Mutations in a nanobody against a GreA/GreB family elongation factor

Target, a GreA/GreB family elongation factor from Cytophagales: MMTTGQKRIVTLEDYNRLMQLIEPLRVKREMPLHVEHLLARLGNAELVDQQEVGKNIITMNTKMLLKNLSNGREAQITLAYPKEANHLNSRISIFSDIGVSLLGSKRGEVVTWQTPVGQGQFCVEEVLYQPEAAKEFQL

Starting nanobody, numbered sequentially along the chain: QVQLVESGGGLVQAEGSLRLSCLVSGDIANAYIIGWYRQAPGKQREFVARILAFGKINYADSVRGRFTISKDNSKKTLYLQMGSLQPEDTAVYYCRLLNNNDYWGQGTQVTVSS

Predicted structure:
Amino acid sequence: MMTTGQKRIVTLEDYNRLMQLIEPLRVKREMPLHVEHLLARLGNAELVDQQEVGKNIITMNTKMLLKNLSNGREAQITLAYPKEANHLNSRISIFSDIGVSLLGSKRGEVVTWQTPVGQGQFCVEEVLYQPEAAKEFQL
Amino acid sequence: QVQLVESGGGLVQAEGSLRLSCLVSGDIANAYIIGWYRQAPGKQREFVARILAFGKINYADSVRGRFTISKDNSKKTLYLQMGSLQPEDTAVYYCRLLNNNDYWGQGTQVTVSS
Repeated sequence: MMTTGQKRIVTLEDYNRLMQLIEPLRVKREMPLHVEHLLARLGNAELVDQQEVGKNIITMNTKMLLKNLSNGREAQITLAYPKEANHLNSRISIFSDIGVSLLGSKRGEVVTWQTPVGQGQFCVEEVLYQPEAAKEFQL
Repeated sequence: QVQLVESGGGLVQAEGSLRLSCLVSGDIANAYIIGWYRQAPGKQREFVARILAFGKINYADSVRGRFTISKDNSKKTLYLQMGSLQPEDTAVYYCRLLNNNDYWGQGTQVTVSS
């Protein structure tokens, strides 16, 4: 029953920043469903130091190549914190169904989420930029 | 700013016990990660124990069952109770606080003699 998407690897630094963003929403009981899913994923994550995370893991601010498995189309996206998200620059907010599905996955993994036209399936084809692999620890 | 000052290190015989303290200057009431790391001579710094945001505790496998991490918010102090000490526990022990910044203490030496 264990699947590649059930336990994810998250850096301590990303965990702490994400929990700081989520906590006000918890206190106010204003959490959208995808943020509740993010919180559950963080609670089950394997936590690692940012200096020890594998280069193929999707961390915050990681740029990746996604392949849509239904039509073969590819897109480059960056997983971003909410205030830095920008659809025009393909910076996808962690506070979204796609963002939550990507955090802590790895190259080669197939991720799924709901789209307006049904359930999407995408493969993380490549990790194009990971801050930790580039030794850029202050993002 | 946050400053961390470790104390309580020293020389102890194998199977002995020691309690480390880390005094935090600043407010640690917010949901931050705080914990202990250690570095033996010639080795990389390694994780020992931490208290995560909202209280969850992690231990390294090598110390689980022998060490206990705790904190006292009123005294602004993090503790590490170390029991059943072995020579392999000899290291400089560092307190770390991670919020938007990554703070480290200067460390306290623990030496376990056989």

All structures and binding outcomes below are computational predictions, and none was measured in an assay.

Step 1. For Arg50Ile in the nanobody's CDR2, predicted binding was weaker than for the starting sequence, which remained the working design. The mutation exchanged a long, positive side chain for a branched hydrocarbon. Neither version could be placed reliably on the target, so contacts did not explain the decline.

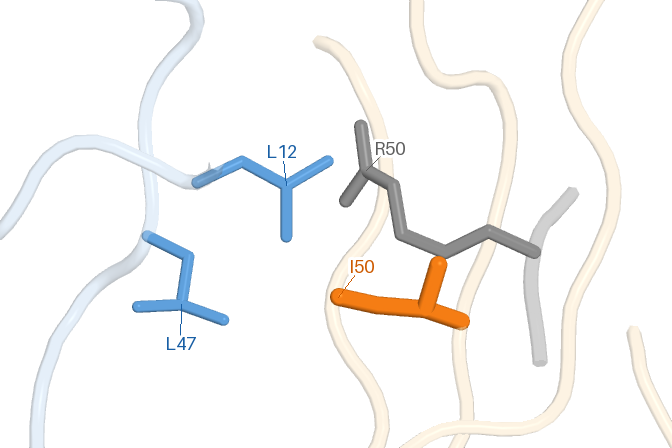
Arg50Ile near target Leu12 and Leu47, with the old side chain gray, the new one orange and target residues blue. Dashes in these pictures mark polar contacts in a single prediction; the text goes by what most predictions agree on, which may be fewer bonds.

Step 2. Phe54Trp in CDR2 yielded a binder predicted to grip the target less firmly, and was discarded. The binding position stayed uncertain with the larger ring, leaving no structural explanation.

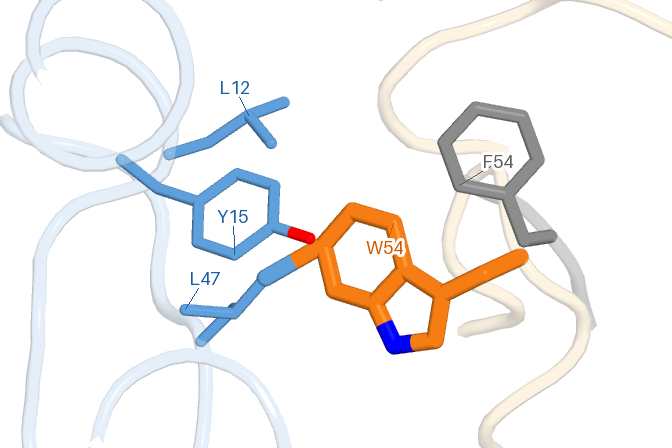
Phe54Trp near target Leu12, Tyr15 and Leu47, with the old binder laid onto the new pose.

Step 3. Predicted binding strength for Lys56Arg in CDR2 seemed about level with the working design. Whereas the lysine version had no dependable pose, arginine lay against target Gly43 and hydrogen-bonded to the backbone of Gly43 and Ala45. These contacts brought no clear advantage, and lysine was retained.

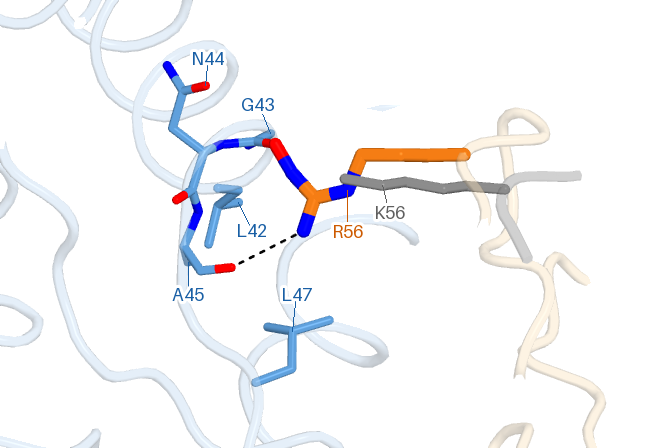
Lys56Arg with target Leu42, Gly43, Asn44, Ala45 and Leu47.

Step 4. Ala31Val in CDR1 improved predicted binding and entered the working design. The alanine version had lacked a settled position. Valine rested against the target's helical residues Met19, Gln20 and Glu23, and its backbone hydrogen-bonded to Gln20. Its added nonpolar bulk plausibly helped seat the loop on the helix.

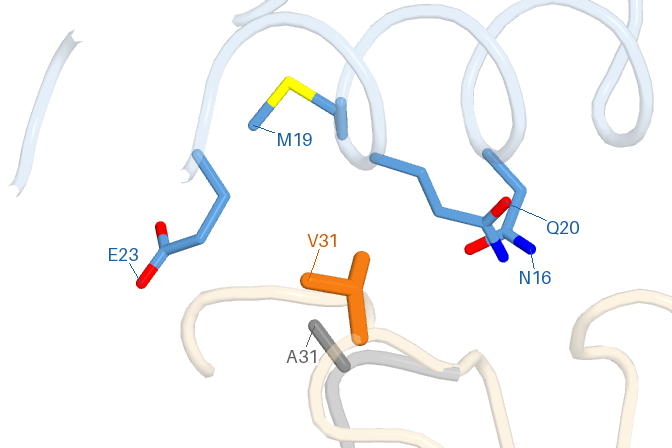
Ala31Val with target Asn16, Met19, Gln20 and Glu23.

Step 5. Per the model, Arg96His with Leu98Gln in CDR3 sharply lowered affinity, and the pair was dropped. Arg96 had formed salt bridges with target Glu13 and Asp49, while Leu98 had packed against Leu12 and Glu13. The variant had no reliable pose. Histidine is shorter than arginine and mostly neutral, and glutamine is polar, so lost charge pairing, lost packing or both could have been responsible.

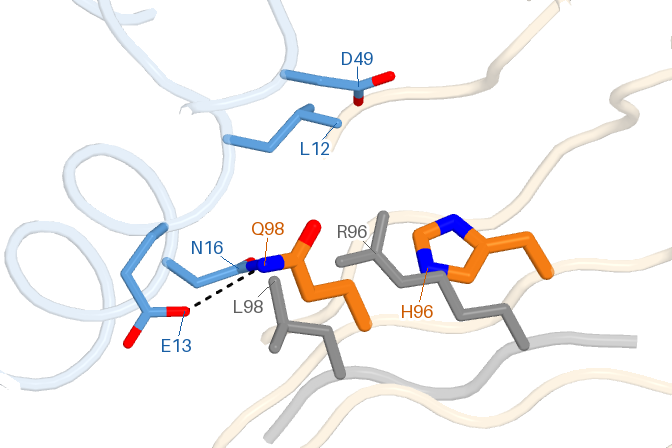
Leu98Gln and Arg96His with target Leu12, Glu13, Asn16 and Asp49.

Step 6. For Arg50Tyr, Ala53Asn and Asn100Val together, predicted binding was far weaker, and none was kept. In CDR2, Arg50 had touched target Leu12 and Ala53 had touched Met19; in CDR3, Asn100 had hydrogen-bonded to Gln20. The variant could not be placed with confidence. A polar amide may have suited Met19 poorly, and valine's side chain cannot hydrogen-bond, but the individual effects were not separated.

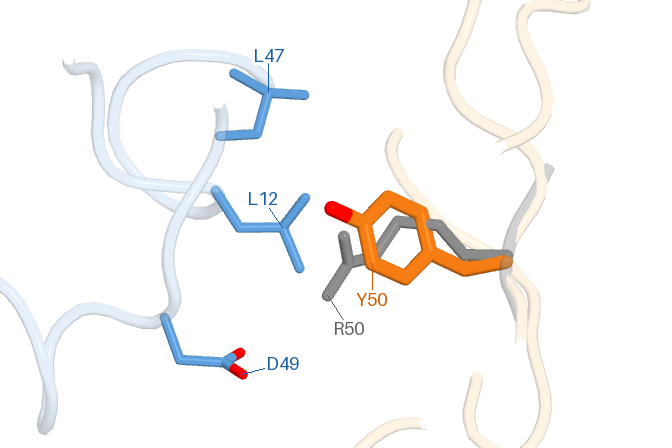
Arg50Tyr near target Leu12, Leu47 and Asp49, with the variant laid onto the earlier design's pose.

Step 7. Phe54Glu, Asn99Gln and Asn100His yielded a binder predicted to grip much less firmly, and were rejected. Phe54 had lain against target Met19, Glu23 and Arg26, while the Asn99 backbone and Asn100 had hydrogen-bonded to Asn16 and Gln20, respectively. No dependable pose remained. Replacing an aromatic ring with a negative charge near Glu23 was one possible cause, though the CDR3 mutations may also have contributed.

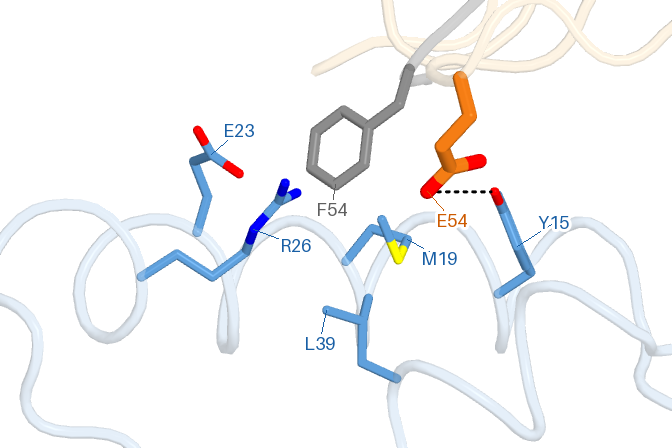
Phe54Glu with target Tyr15, Met19, Glu23, Arg26 and Leu39.

Step 8. Predicted binding strength for Ala29Ser with Leu98Ile was higher, and both were carried forward. Position 29 in CDR1 made no stable contact before or after. Isoleucine kept leucine's contact with target Leu12 but leaned toward Asn16 instead of Glu13. CDR1 contacts also shifted: Val31 lost its packing, while Asn30 met Gln20 and Tyr32 met Met19 and Gln20. The gain could not be assigned to either mutation alone.

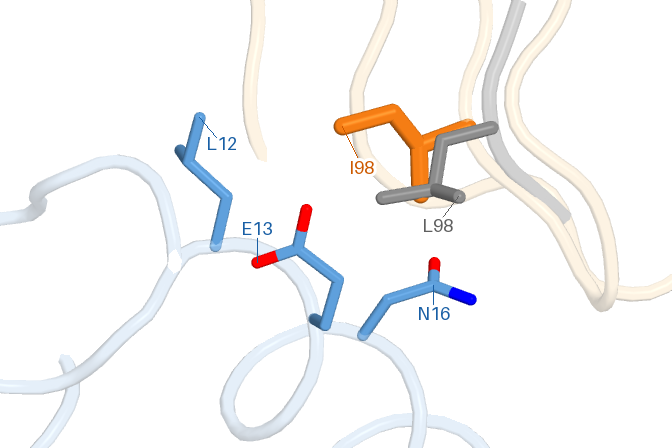
Leu98Ile with target Leu12, Glu13 and Asn16.

Step 9. Asp102Asn in CDR3 improved predicted binding and joined the working design. Aspartate had held a negative charge close to target Glu13, whereas the similarly sized, neutral asparagine hydrogen-bonded to it. The backbones of binder Ile33 and Ile98 also gained hydrogen bonds to target Asn16. Relief of charge repulsion was the likely reason for the gain.

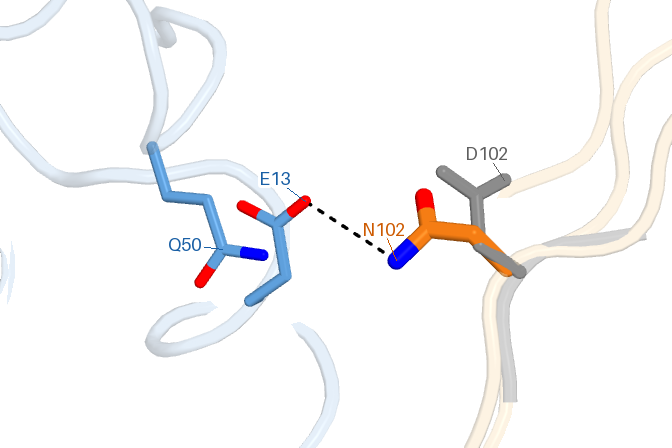
Asp102Asn with target Glu13 and Gln50.

Step 10. Per the model, Asn30Pro, Phe54Trp and Asn101Gly together raised affinity, and all were adopted. Tryptophan kept phenylalanine's contacts with target Met19, Arg26 and Leu39, reached Ile22 and Glu23, and hydrogen-bonded to Glu23, as its ring NH allows. Pro30 gave up asparagine's contacts with Gln20, and position 101 still had no lasting contact. Binder Val31 took over from Tyr32 at target Asn16 and Met19, and hydrogen-bonded to Gln20 through its backbone. Tryptophan's broader coverage may have helped, but it had been unfavorable alone in step 2, so any benefit probably depended on the other mutations present.

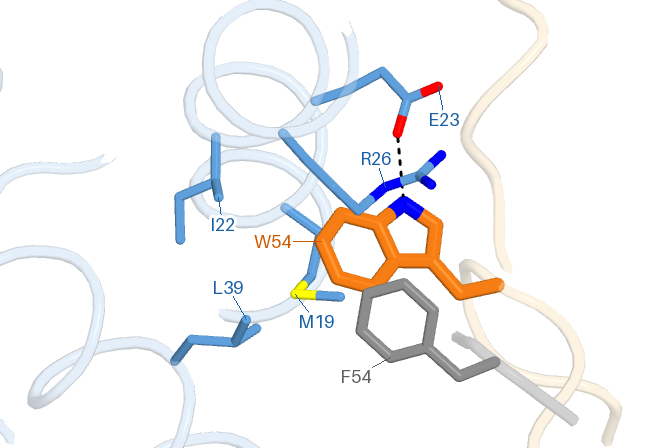
Phe54Trp with target Met19, Ile22, Glu23, Arg26 and Leu39.

Step 11. For Leu52Arg in CDR2, predicted binding was far weaker, and leucine stayed. Leucine had nestled against target Tyr15 and Leu47, whereas the arginine variant had no trustworthy pose. A long, charged side chain was probably a poor match for this hydrophobic patch.

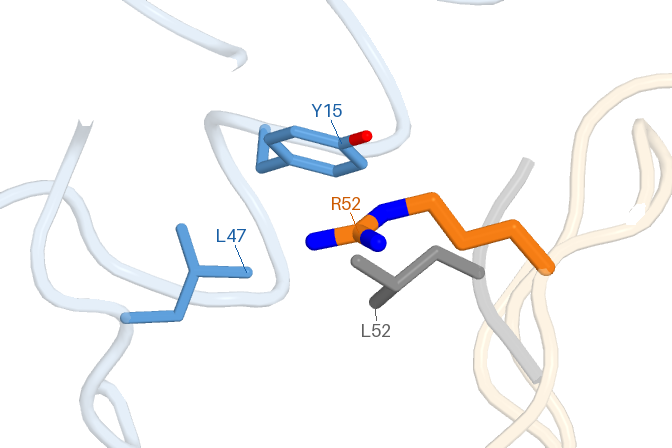
Leu52Arg near target Tyr15 and Leu47, with the variant laid onto the earlier design's pose.

Step 12. Ala53Ile yielded a binder predicted to grip much less firmly, and was not kept. Isoleucine preserved alanine's contact with target Met19 and added Asn16, which binder Ile98 and Asn99 also engaged in new ways. However, Val31 lost its backbone hydrogen bond to Asn16 and its packing against Met19, and Ile33 left target Leu12. The larger side chain apparently displaced CDR1 from the helix.

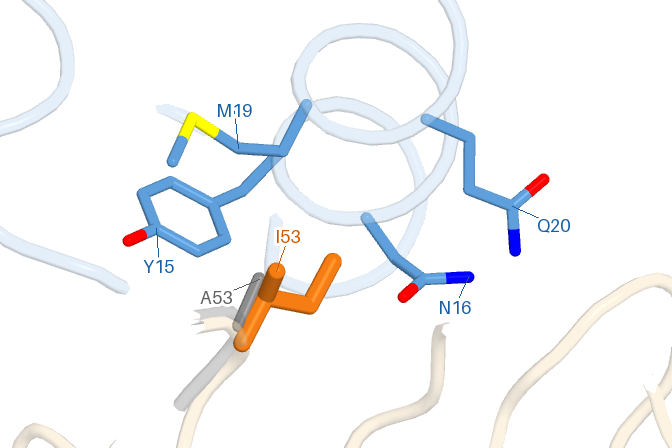
Ala53Ile with target Tyr15, Asn16, Met19 and Gln20.

Step 13. Predicted binding strength for Val31Tyr, Asn58Tyr and Ile98Asn together was far lower, and the working design stood. Val31 had packed against target Met19, Gln20 and Glu23, and Ile98 against Leu12 and Glu13, both with backbone hydrogen bonds to the helix. Asn58 in CDR2 had only grazed Leu47. The variant's position was uncertain. Crowding at 31 or lost hydrophobic contact at 98 could have contributed, but neither was tested alone.

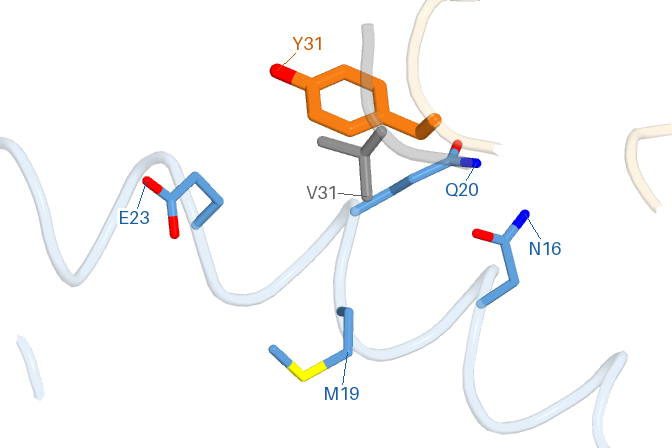
Val31Tyr with target Asn16, Met19, Gln20 and Glu23.

Step 14. Ser29Phe with Tyr32Asn in CDR1 left predicted binding about unchanged, and the pair was not adopted. Phenylalanine packed against target Gln20, which serine had only brushed, and position 32 remained in marginal contact with Asn16. Binder Ala53 gained contact with target Tyr15, and Ile98 and Asn99 with Asn16, but Val31 lost its hydrogen bond to Asn16. These changes may have offset one another.

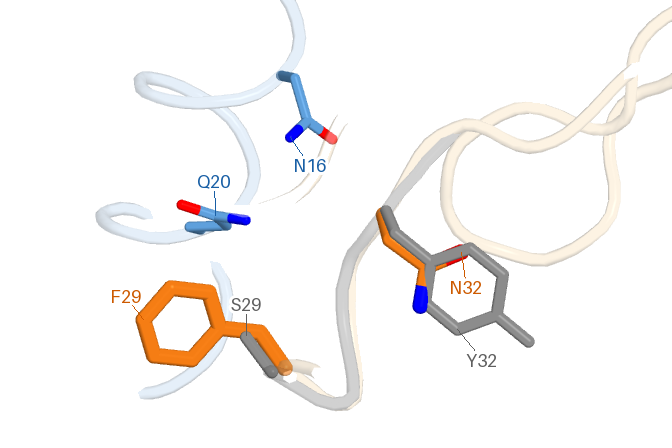
Ser29Phe and Tyr32Asn with target Asn16 and Gln20.

Step 15. Per the model, Leu52Phe greatly lowered affinity, and it was discarded. Phenylalanine touched target Tyr15 and Leu47 as leucine had, and binder Ile98 gained packing against Asn16. However, neighboring Ala53 and Trp54 both lost target Met19, and Trp54 lost its hydrogen bond to Glu23. The bulkier ring probably shifted CDR2, suggesting that size mattered here as well as hydrophobicity.

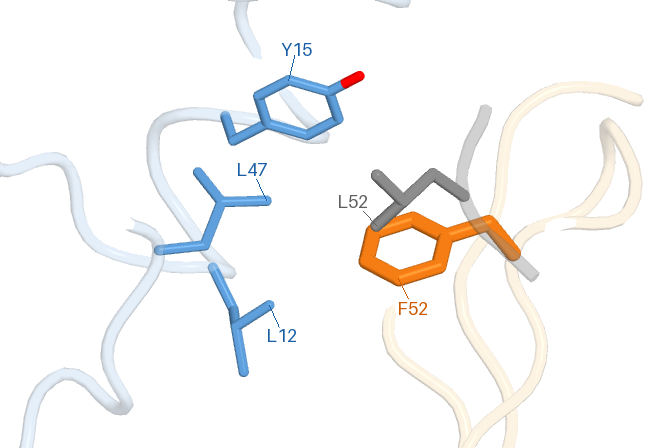
Leu52Phe with target Leu12, Tyr15 and Leu47.

The best design overall came from step 10 and carried Ala29Ser, Asn30Pro, Ala31Val, Phe54Trp, Leu98Ile, Asn101Gly and Asp102Asn. It had a confidently modelled interface and was predicted to bind far better than the start.

Final sequence: QVQLVESGGGLVQAEGSLRLSCLVSGDISPVYIIGWYRQAPGKQREFVARILAWGKINYADSVRGRFTISKDNSKKTLYLQMGSLQPEDTAVYYCRLINNGNYWGQGTQVTVSS

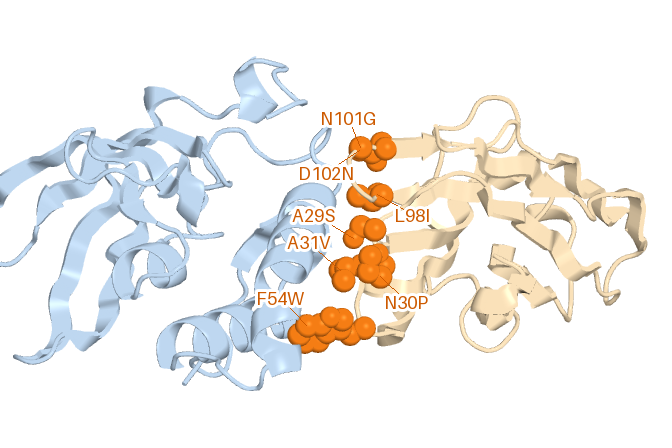
The final complex, with the target pale blue, the binder pale orange and side chains that differ from the start as orange spheres.

The predictions favored a binder that covered the target's helical surface from Leu12 to Arg26 with closely fitting nonpolar side chains. Binder Val31 lay on Met19, Gln20 and Glu23, Ile33 on Leu12, Tyr15 and Asn16, and Ile98 on Leu12 and Glu13. Backbone hydrogen bonds from Val31 to Asn16 and Gln20, and from Ile98 to Asn16, supported this packing. In CDR2, the preferred set was a medium aliphatic Leu52 against Tyr15 and Leu47, a small Ala53 against Met19 and, in the final context, a large aromatic Trp54 reaching from Met19 to Leu39. Arg50 bordered target Leu12, and either lysine or arginine at 56 could hydrogen-bond to the Gly43 backbone. Target Glu13 and Asp49 were matched by a positive Arg96, with a neutral Asn102 hydrogen-bonding to Glu13.

The predictions disfavored a negative charge at binder position 102, arginine or an aromatic ring at 52, and added bulk at 53. With less certainty, since these changes came in combinations, they also argued against replacing Arg96, polar residues at 98, glutamate at 54 and tyrosine at 31.